Nanobody mutations at a gamma-glutamylcyclotransferase surface

This site on a Paenibacillaceae gamma-glutamylcyclotransferase asks a binder to cover small nonpolar residues and a tyrosine on the strands while accommodating the acids and arginines of the surrounding loops. Burying the nonpolar surface is generally favorable, but a polar group that loses its water needs a new partner. The binder is a 114-residue nanobody. All structures and binding outcomes here are computational predictions and have not been measured experimentally.

Target sequence: MISVFVYGTLLTGEANHGVAEPYLDAAAPGAVRGVLVDNGDYPALLIGKAAESDPEAIVYGEWLTISIEGLLAMDELEQYYGPGDLRNDYERVRITDVDGTRSGWVYIWSETRGCPPIRSGSWRER

Starting nanobody: QVQLVESGGGLVQVGGSLRLSCVVSGSISGGYILGWYRQAPGKRREMVADIFWSGLALYAGSVKGRFTISRDNAKKTSYLQMNNVKPEDTGVYYCRLIDYKIYWGQGTQVTVSS

Predicted structure:
Amino acid sequence: MISVFVYGTLLTGEANHGVAEPYLDAAAPGAVRGVLVDNGDYPALLIGKAAESDPEAIVYGEWLTISIEGLLAMDELEQYYGPGDLRNDYERVRITDVDGTRSGWVYIWSETRGCPPIRSGSWRER
Amino acid sequence: QVQLVESGGGLVQVGGSLRLSCVVSGSISGGYILGWYRQAPGKRREMVADIFWSGLALYAGSVKGRFTISRDNAKKTSYLQMNNVKPEDTGVYYCRLIDYKIYWGQGTQVTVSS
Repeated sequence: MISVFVYGTLLTGEANHGVAEPYLDAAAPGAVRGVLVDNGDYPALLIGKAAESDPEAIVYGEWLTISIEGLLAMDELEQYYGPGDLRNDYERVRITDVDGTRSGWVYIWSETRGCPPIRSGSWRER
Repeated sequence: QVQLVESGGGLVQVGGSLRLSCVVSGSISGGYILGWYRQAPGKRREMVADIFWSGLALYAGSVKGRFTISRDNAKKTSYLQMNNVKPEDTGVYYCRLIDYKIYWGQGTQVTVSS
């Protein structure tokens, strides 16, 4: 089973959760360090150097435990084709929860693309 | 239906201490995150502290070393111990819970007087 941190439309109760649901073993609340930006219909996460504008920022979301088929379905939704592929919309990288207890995959952008921050760190409270 | 009820707010002198409580009622899943936020008049609501299911606590820089968040999972309760309070700590303090939804309490007023 594979762990993926989600923070936007894949969250329980959000528009695209159904992409993960057939492959989902478990979901649990969690948080990562990063900056969340709003592209209108969906958010994006920035981490590390791309999040230097607010190094204390927290993004709240869920850890999904899914099958490899679920990960591939999410890759399709996020337009991720592999490491460093120029066609990628999102990049998929490793991340650890703020409390250090869980690690897994997350989809990110490397820059804001001019989108405003979601100051709450929560897509549900945008 | 989930409800959060804050208590313990009131008047406190500069340098004094106050303890806030938040009791969660209703059906919620395990693993939830508890937190305290505050809002001063004319200001945005700001994070004060979060406490995760693991017991990890995170604090806003303005309260580090003065405030302590804790939780009692058996009682479904979050506590905020406020020590060495300052005038800028004045505001309405809200309890927040995250599981599959985000829940807010009604708020409790804390007023720091000289």

Numbering runs sequentially along each chain and follows no antibody scheme. Each design is made from, and compared with, the baseline, meaning the best design up to that point.

Design 1. W53->T replaces a CDR2 tryptophan that has no lasting contact with the target. Adding this mutation to the binder is predicted to make binding much weaker, so W53 stays. The variant cannot be placed reliably on the target. Contacts do not explain the loss, though the large ring may support the shape of the loop.

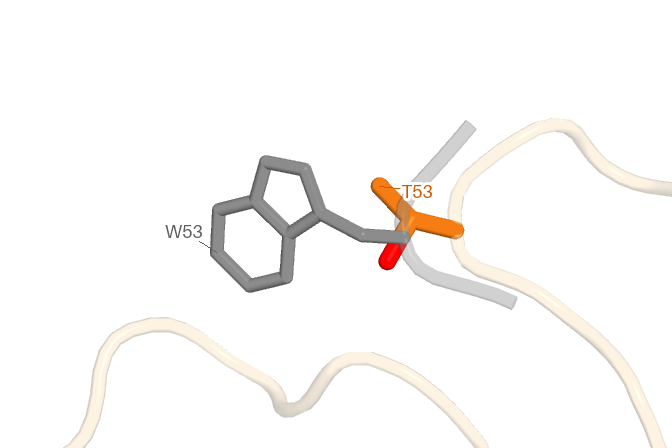
The W53->T site, with the old side chain gray and the new one orange; target residues, blue in other close-ups, are too distant to appear. Each close-up shows one of several predicted models, with close polar atoms joined by dashes; some don't hold up in repeat predictions, and the text doesn't count them.

Design 2. F52->M changes a CDR2 phenylalanine that rests against target A31 and V98. For this variant, the predicted strength of binding grows greatly, and it becomes the baseline. The methionine keeps both contacts and also reaches target G30 and D99. A flexible nonpolar chain probably follows this surface more closely than a rigid ring can.

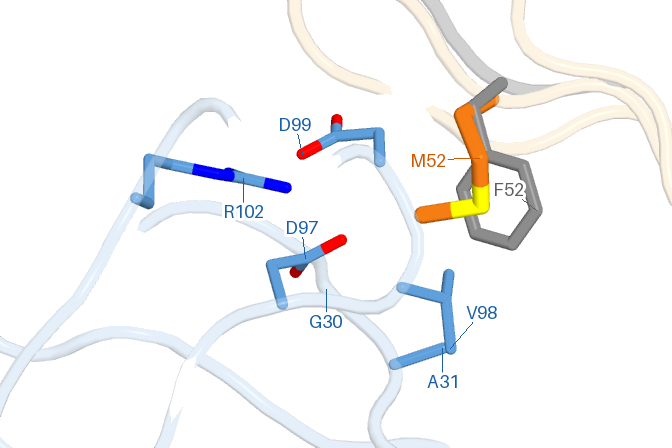
F52->M beside target G30, A31, V98 and D99.

Design 3. I98->F puts an aromatic ring in place of the CDR3 isoleucine lying against target Y60. All told, the variant is expected to bind far more weakly, and I98 is kept. No dependable bound arrangement emerges. The space beside target Y60 may suit a compact branched side chain and be too tight for a ring.

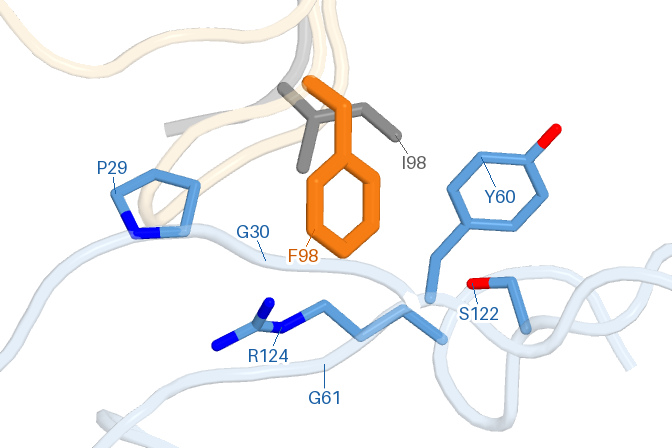
I98->F with target P29, Y60, S122 and R124 nearby.

Design 4. Y32->V shrinks a CDR1 tyrosine that only grazes target P29. This form of the binder is predicted to grip the target much less tightly and is set aside. Valine grazes the same proline, but binder M52 loses its contact with target G30. The tyrosine may therefore help position neighboring parts of the binder.

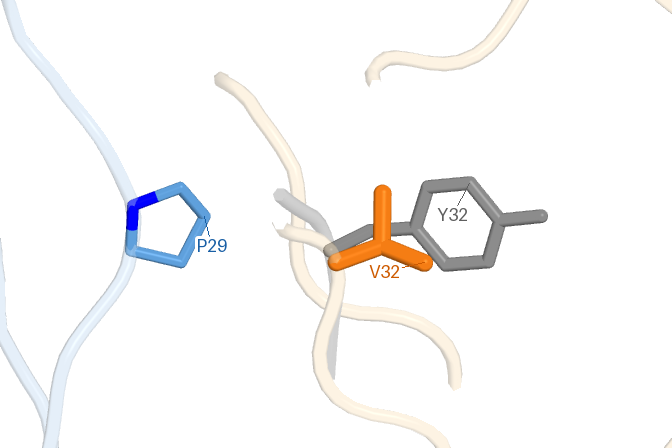
Y32->V next to target P29.

Design 5. D50->S shortens and neutralizes a CDR2 aspartate that sits against target Y60 and hydrogen-bonds to it. The mutation is expected to weaken binding sharply, so the baseline stands. The modeled complex is uncertain. Serine can form hydrogen bonds, but it probably lacks the reach and accepting strength of the carboxylate.

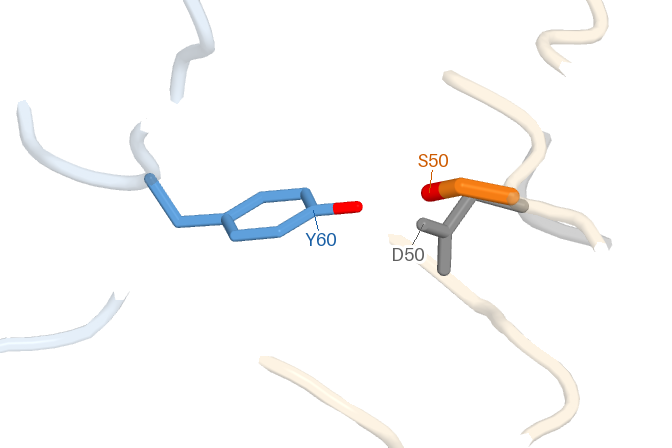
D50->S and target Y60.

Design 6. I102->Y enlarges a CDR3 isoleucine that leans on target R124 and E125. Computed binding strength shrinks greatly, and I102 remains. The tyrosine keeps both contacts and adds packing and a hydrogen bond with target S122, so the contacts do not account for the result. Fitting the ring may cost more than the new bond returns.

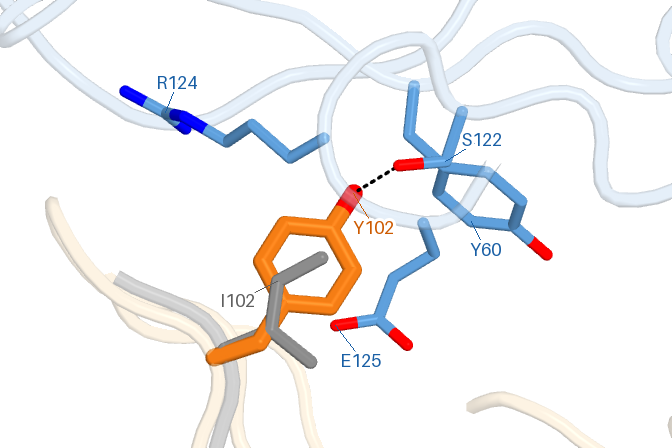
I102->Y among target Y60, S122, R124 and E125.

Design 7. D50->K reverses the charge of the CDR2 aspartate that hydrogen-bonds to target Y60. Overall, the variant is predicted to bind far more weakly and is dropped. It finds no well-defined position on the target. Charged lysine cannot accept a hydrogen bond, and together with the serine result this suggests a need for a suitably placed acceptor.

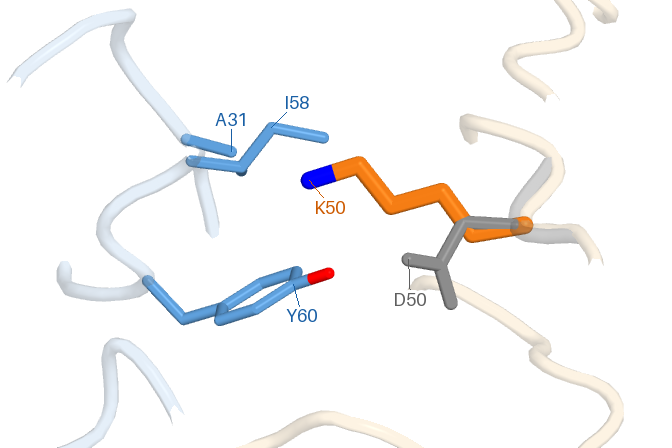
D50->K laid onto the baseline's pose, with target A31, I58 and Y60.

Design 8. D99->M replaces the binder's own D99, a CDR3 residue in marginal contact with target P29, E62 and R124. The methionine form is expected to hold the target much less tightly, so the aspartate stays. The same faint contacts persist and offer no explanation. The aspartate might instead stabilize the CDR3 turn.

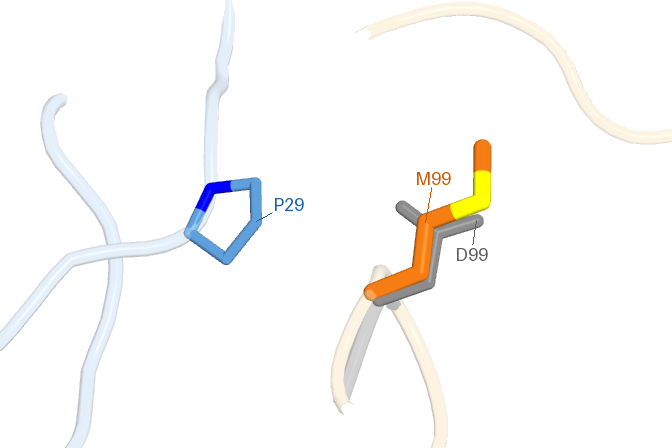
Binder D99->M near target P29.

Design 9. G31->K adds a long, positive side chain at a CDR1 glycine that just brushes target P29. Adding it is predicted to make binding weaker, and the baseline is unchanged. Lysine likewise only brushes the proline. It may restrict a backbone that benefits from glycine's freedom, while gaining nothing at the interface.

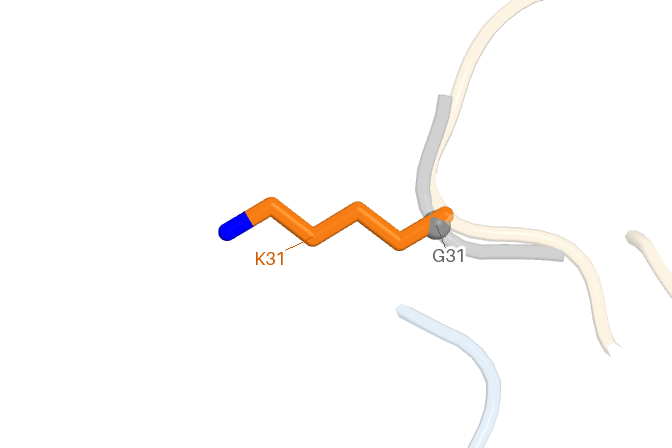
G31->K, with no target residue near enough to show.

Design 10. I102->R puts a positive charge at the CDR3 position lying against target R124 and E125. Predicted binding strength falls steeply, and isoleucine is retained. The variant has no trustworthy bound model. Repulsion from target R124 could contribute, but since tyrosine also fares poorly, a preference for a compact nonpolar side chain is the simpler inference.

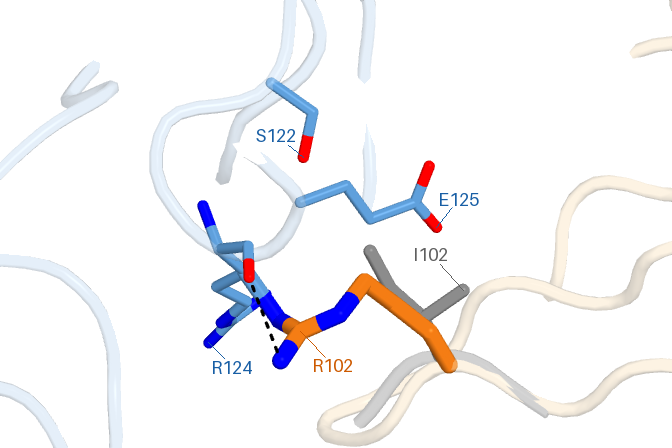
I102->R with target S122, R124 and E125.

Design 11. S54->G removes a CDR2 side chain that touches target D99 and hydrogen-bonds to it. All told, the variant is computed to bind far more weakly, so S54 stays. Glycine makes no persistent target contact, and binder M52 loses touch with target G30. The serine's bond probably helps hold this loop against the target.

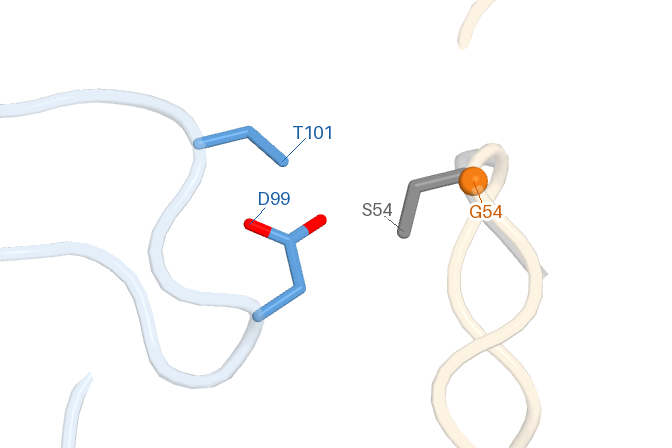
S54->G beside target D99 and T101.

Design 12. Y100->T trims a CDR3 tyrosine that contacts target T12, A27 and E62, hydrogen-bonds to the backbone of target A27, and bonds through its own backbone to target R124. The threonine form is predicted to grip more tightly and becomes the baseline, carrying M52 with it. Only the contact with target T12 and the backbone bond to target R124 remain. These appear to be the useful interactions, and a smaller residue may make them with less strain.

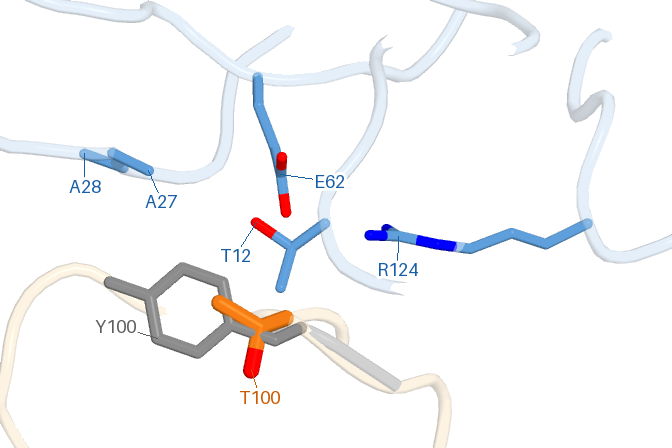
Y100->T among target T12, A27, E62 and R124.

Design 13. T100->G strips away the new threonine side chain, which rests on target T12. This mutation is expected to make binding weaker, so T100 is kept. The backbone bond to target R124 survives and binder I98 gains a contact with target P29, but the T12 contact disappears. That loss, perhaps with added loop flexibility, is the likely cost.

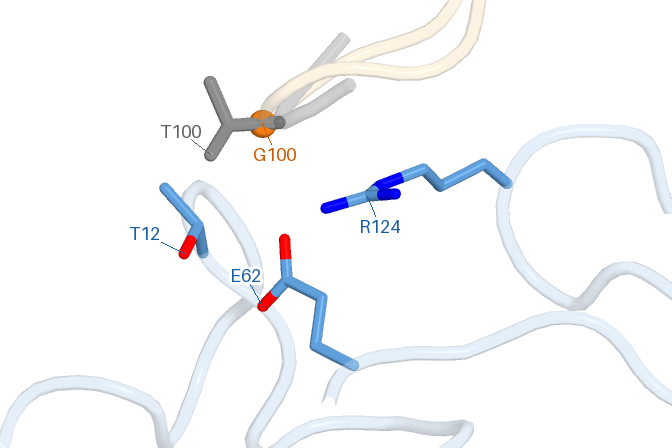
T100->G with target T12, E62 and R124.

Design 14. Y32->K places a flexible, charged chain at the CDR1 tyrosine that skims target P29. Expected binding strength shrinks greatly, and Y32 stays. How this variant would sit on the target is unresolved. Since neither valine nor lysine substitutes, the aromatic ring plausibly has a structural role within the binder.

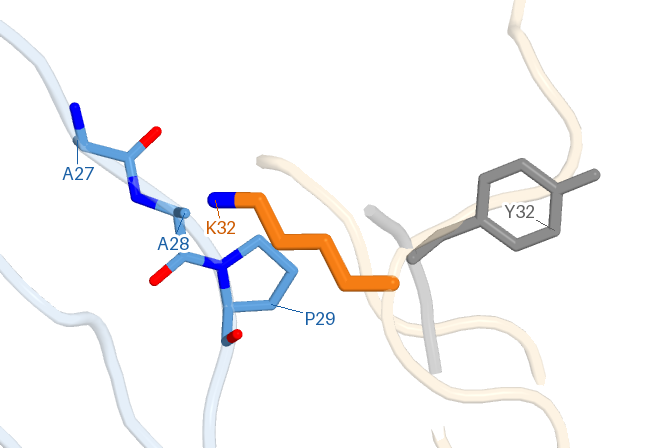
Y32->K laid onto the baseline's pose, near target A27, A28 and P29.

Design 15. I33->H exchanges the CDR1 isoleucine covering target P29 and G30 for a polar ring. On balance, the variant is predicted to bind far more weakly and is not carried forward. Modeling gives no reliable complex. The proline and glycine offer no polar side chain to pair with histidine, so they probably favor an aliphatic partner.

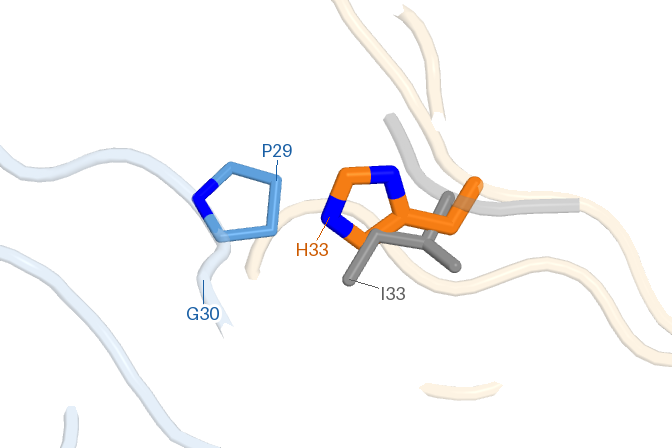
I33->H against target P29 and G30.

Design 16. G31->D introduces an acid at the CDR1 glycine in slight contact with target P29. This form is computed to grip much less tightly, and glycine remains. The aspartate settles against the proline and forms a salt bridge with target R102, while binder M52 loses its contact with target A31. The new pairing may come at the expense of loop shape and more valuable packing nearby.

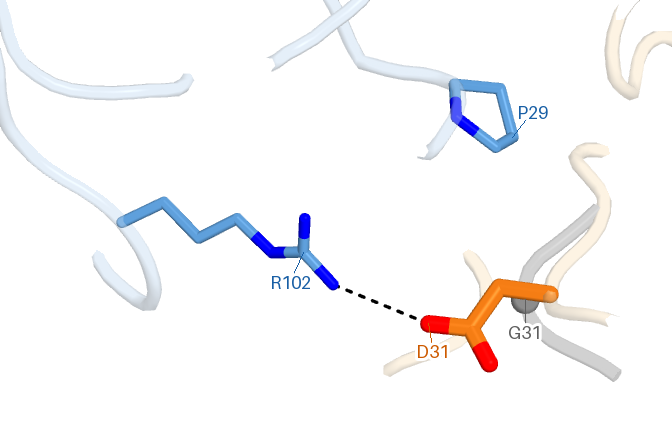
G31->D with target P29 and R102.

Design 17. L56->F enlarges a CDR2 leucine that lies over target V98 and D99. Adding this mutation is predicted to make binding tighter, and it joins M52 and T100 in the baseline. Phenylalanine touches the same residues, so no new partner explains the gain. Its broad face may cover them more fully.

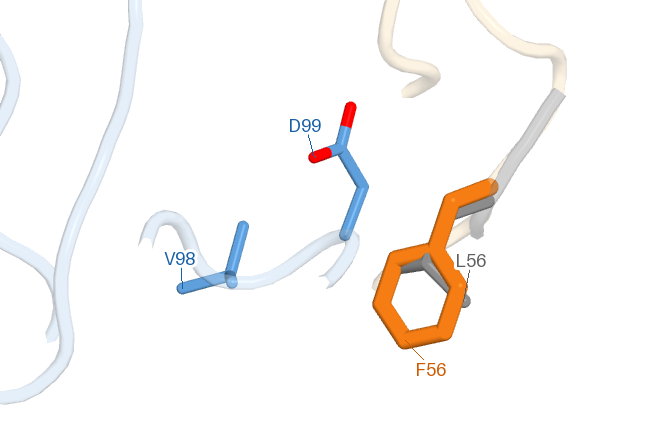
L56->F over target V98 and D99.

Design 18. T100->Q lengthens the CDR3 residue that touches target T12 and bonds through its backbone to target R124. Predicted binding strength persists at about the same level, and the baseline keeps threonine. Glutamine preserves both interactions, and a salt bridge appears between binder K64 and target E56 without evident benefit. Either polar side chain seems able to supply the T12 contact.

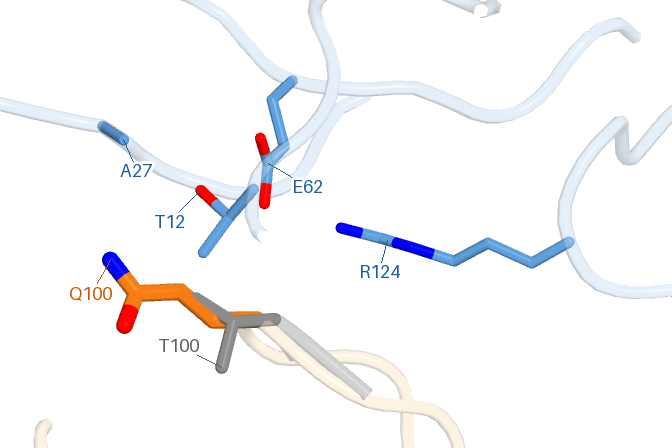
T100->Q among target T12, A27, E62 and R124.

The best overall is design 17, which combines F52->M, L56->F and Y100->T. It is predicted to bind far more strongly than the starting nanobody, and its interface is modeled with confidence.

Final nanobody: QVQLVESGGGLVQVGGSLRLSCVVSGSISGGYILGWYRQAPGKRREMVADIMWSGFALYAGSVKGRFTISRDNAKKTSYLQMNNVKPEDTGVYYCRLIDTKIYWGQGTQVTVSS

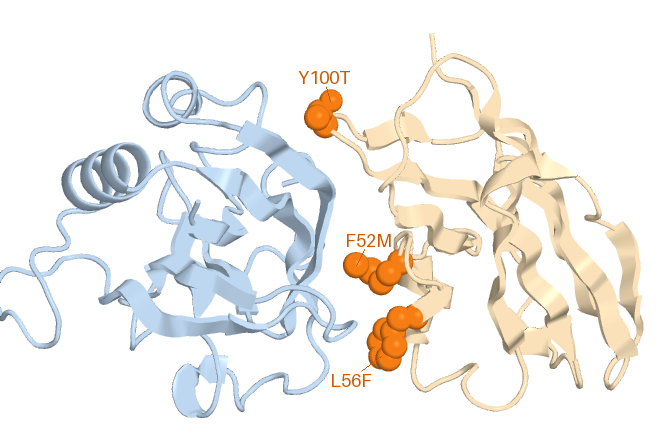
The whole final complex, with the target pale blue, the binder pale orange, and the changed side chains M52, F56 and T100 as orange spheres.

For this target, the predictions favor close nonpolar cover of the patch formed by its P29, G30, A31 and V98. The binder supplies this with aliphatic I33, flexible M52 and aromatic F56, while its S54 hydroxyl bonds to target D99. Target Y60 is best served by the carboxylate of binder D50 and the compact side chain of binder I98. Binder position 100 favors threonine or glutamine, touching target T12 while the backbone bonds to target R124, and position 102 favors isoleucine against target R124 and E125. Binder Y37 also bonds to target Y60, and binder R96 and W104 engage target E125, although no mutation tests their importance.

The predictions argue against larger side chains at binder positions 98 and 102, a polar ring at 33, charge at 31, and removal of the hydrogen-bonding groups at 50 and 54. They also favor keeping binder G31, Y32, W53 and D99, even though these make little or no contact with the target. An extra hydrogen bond or salt bridge is not enough to improve predicted binding here, and the gains seem to come from a better fit at positions already in the interface.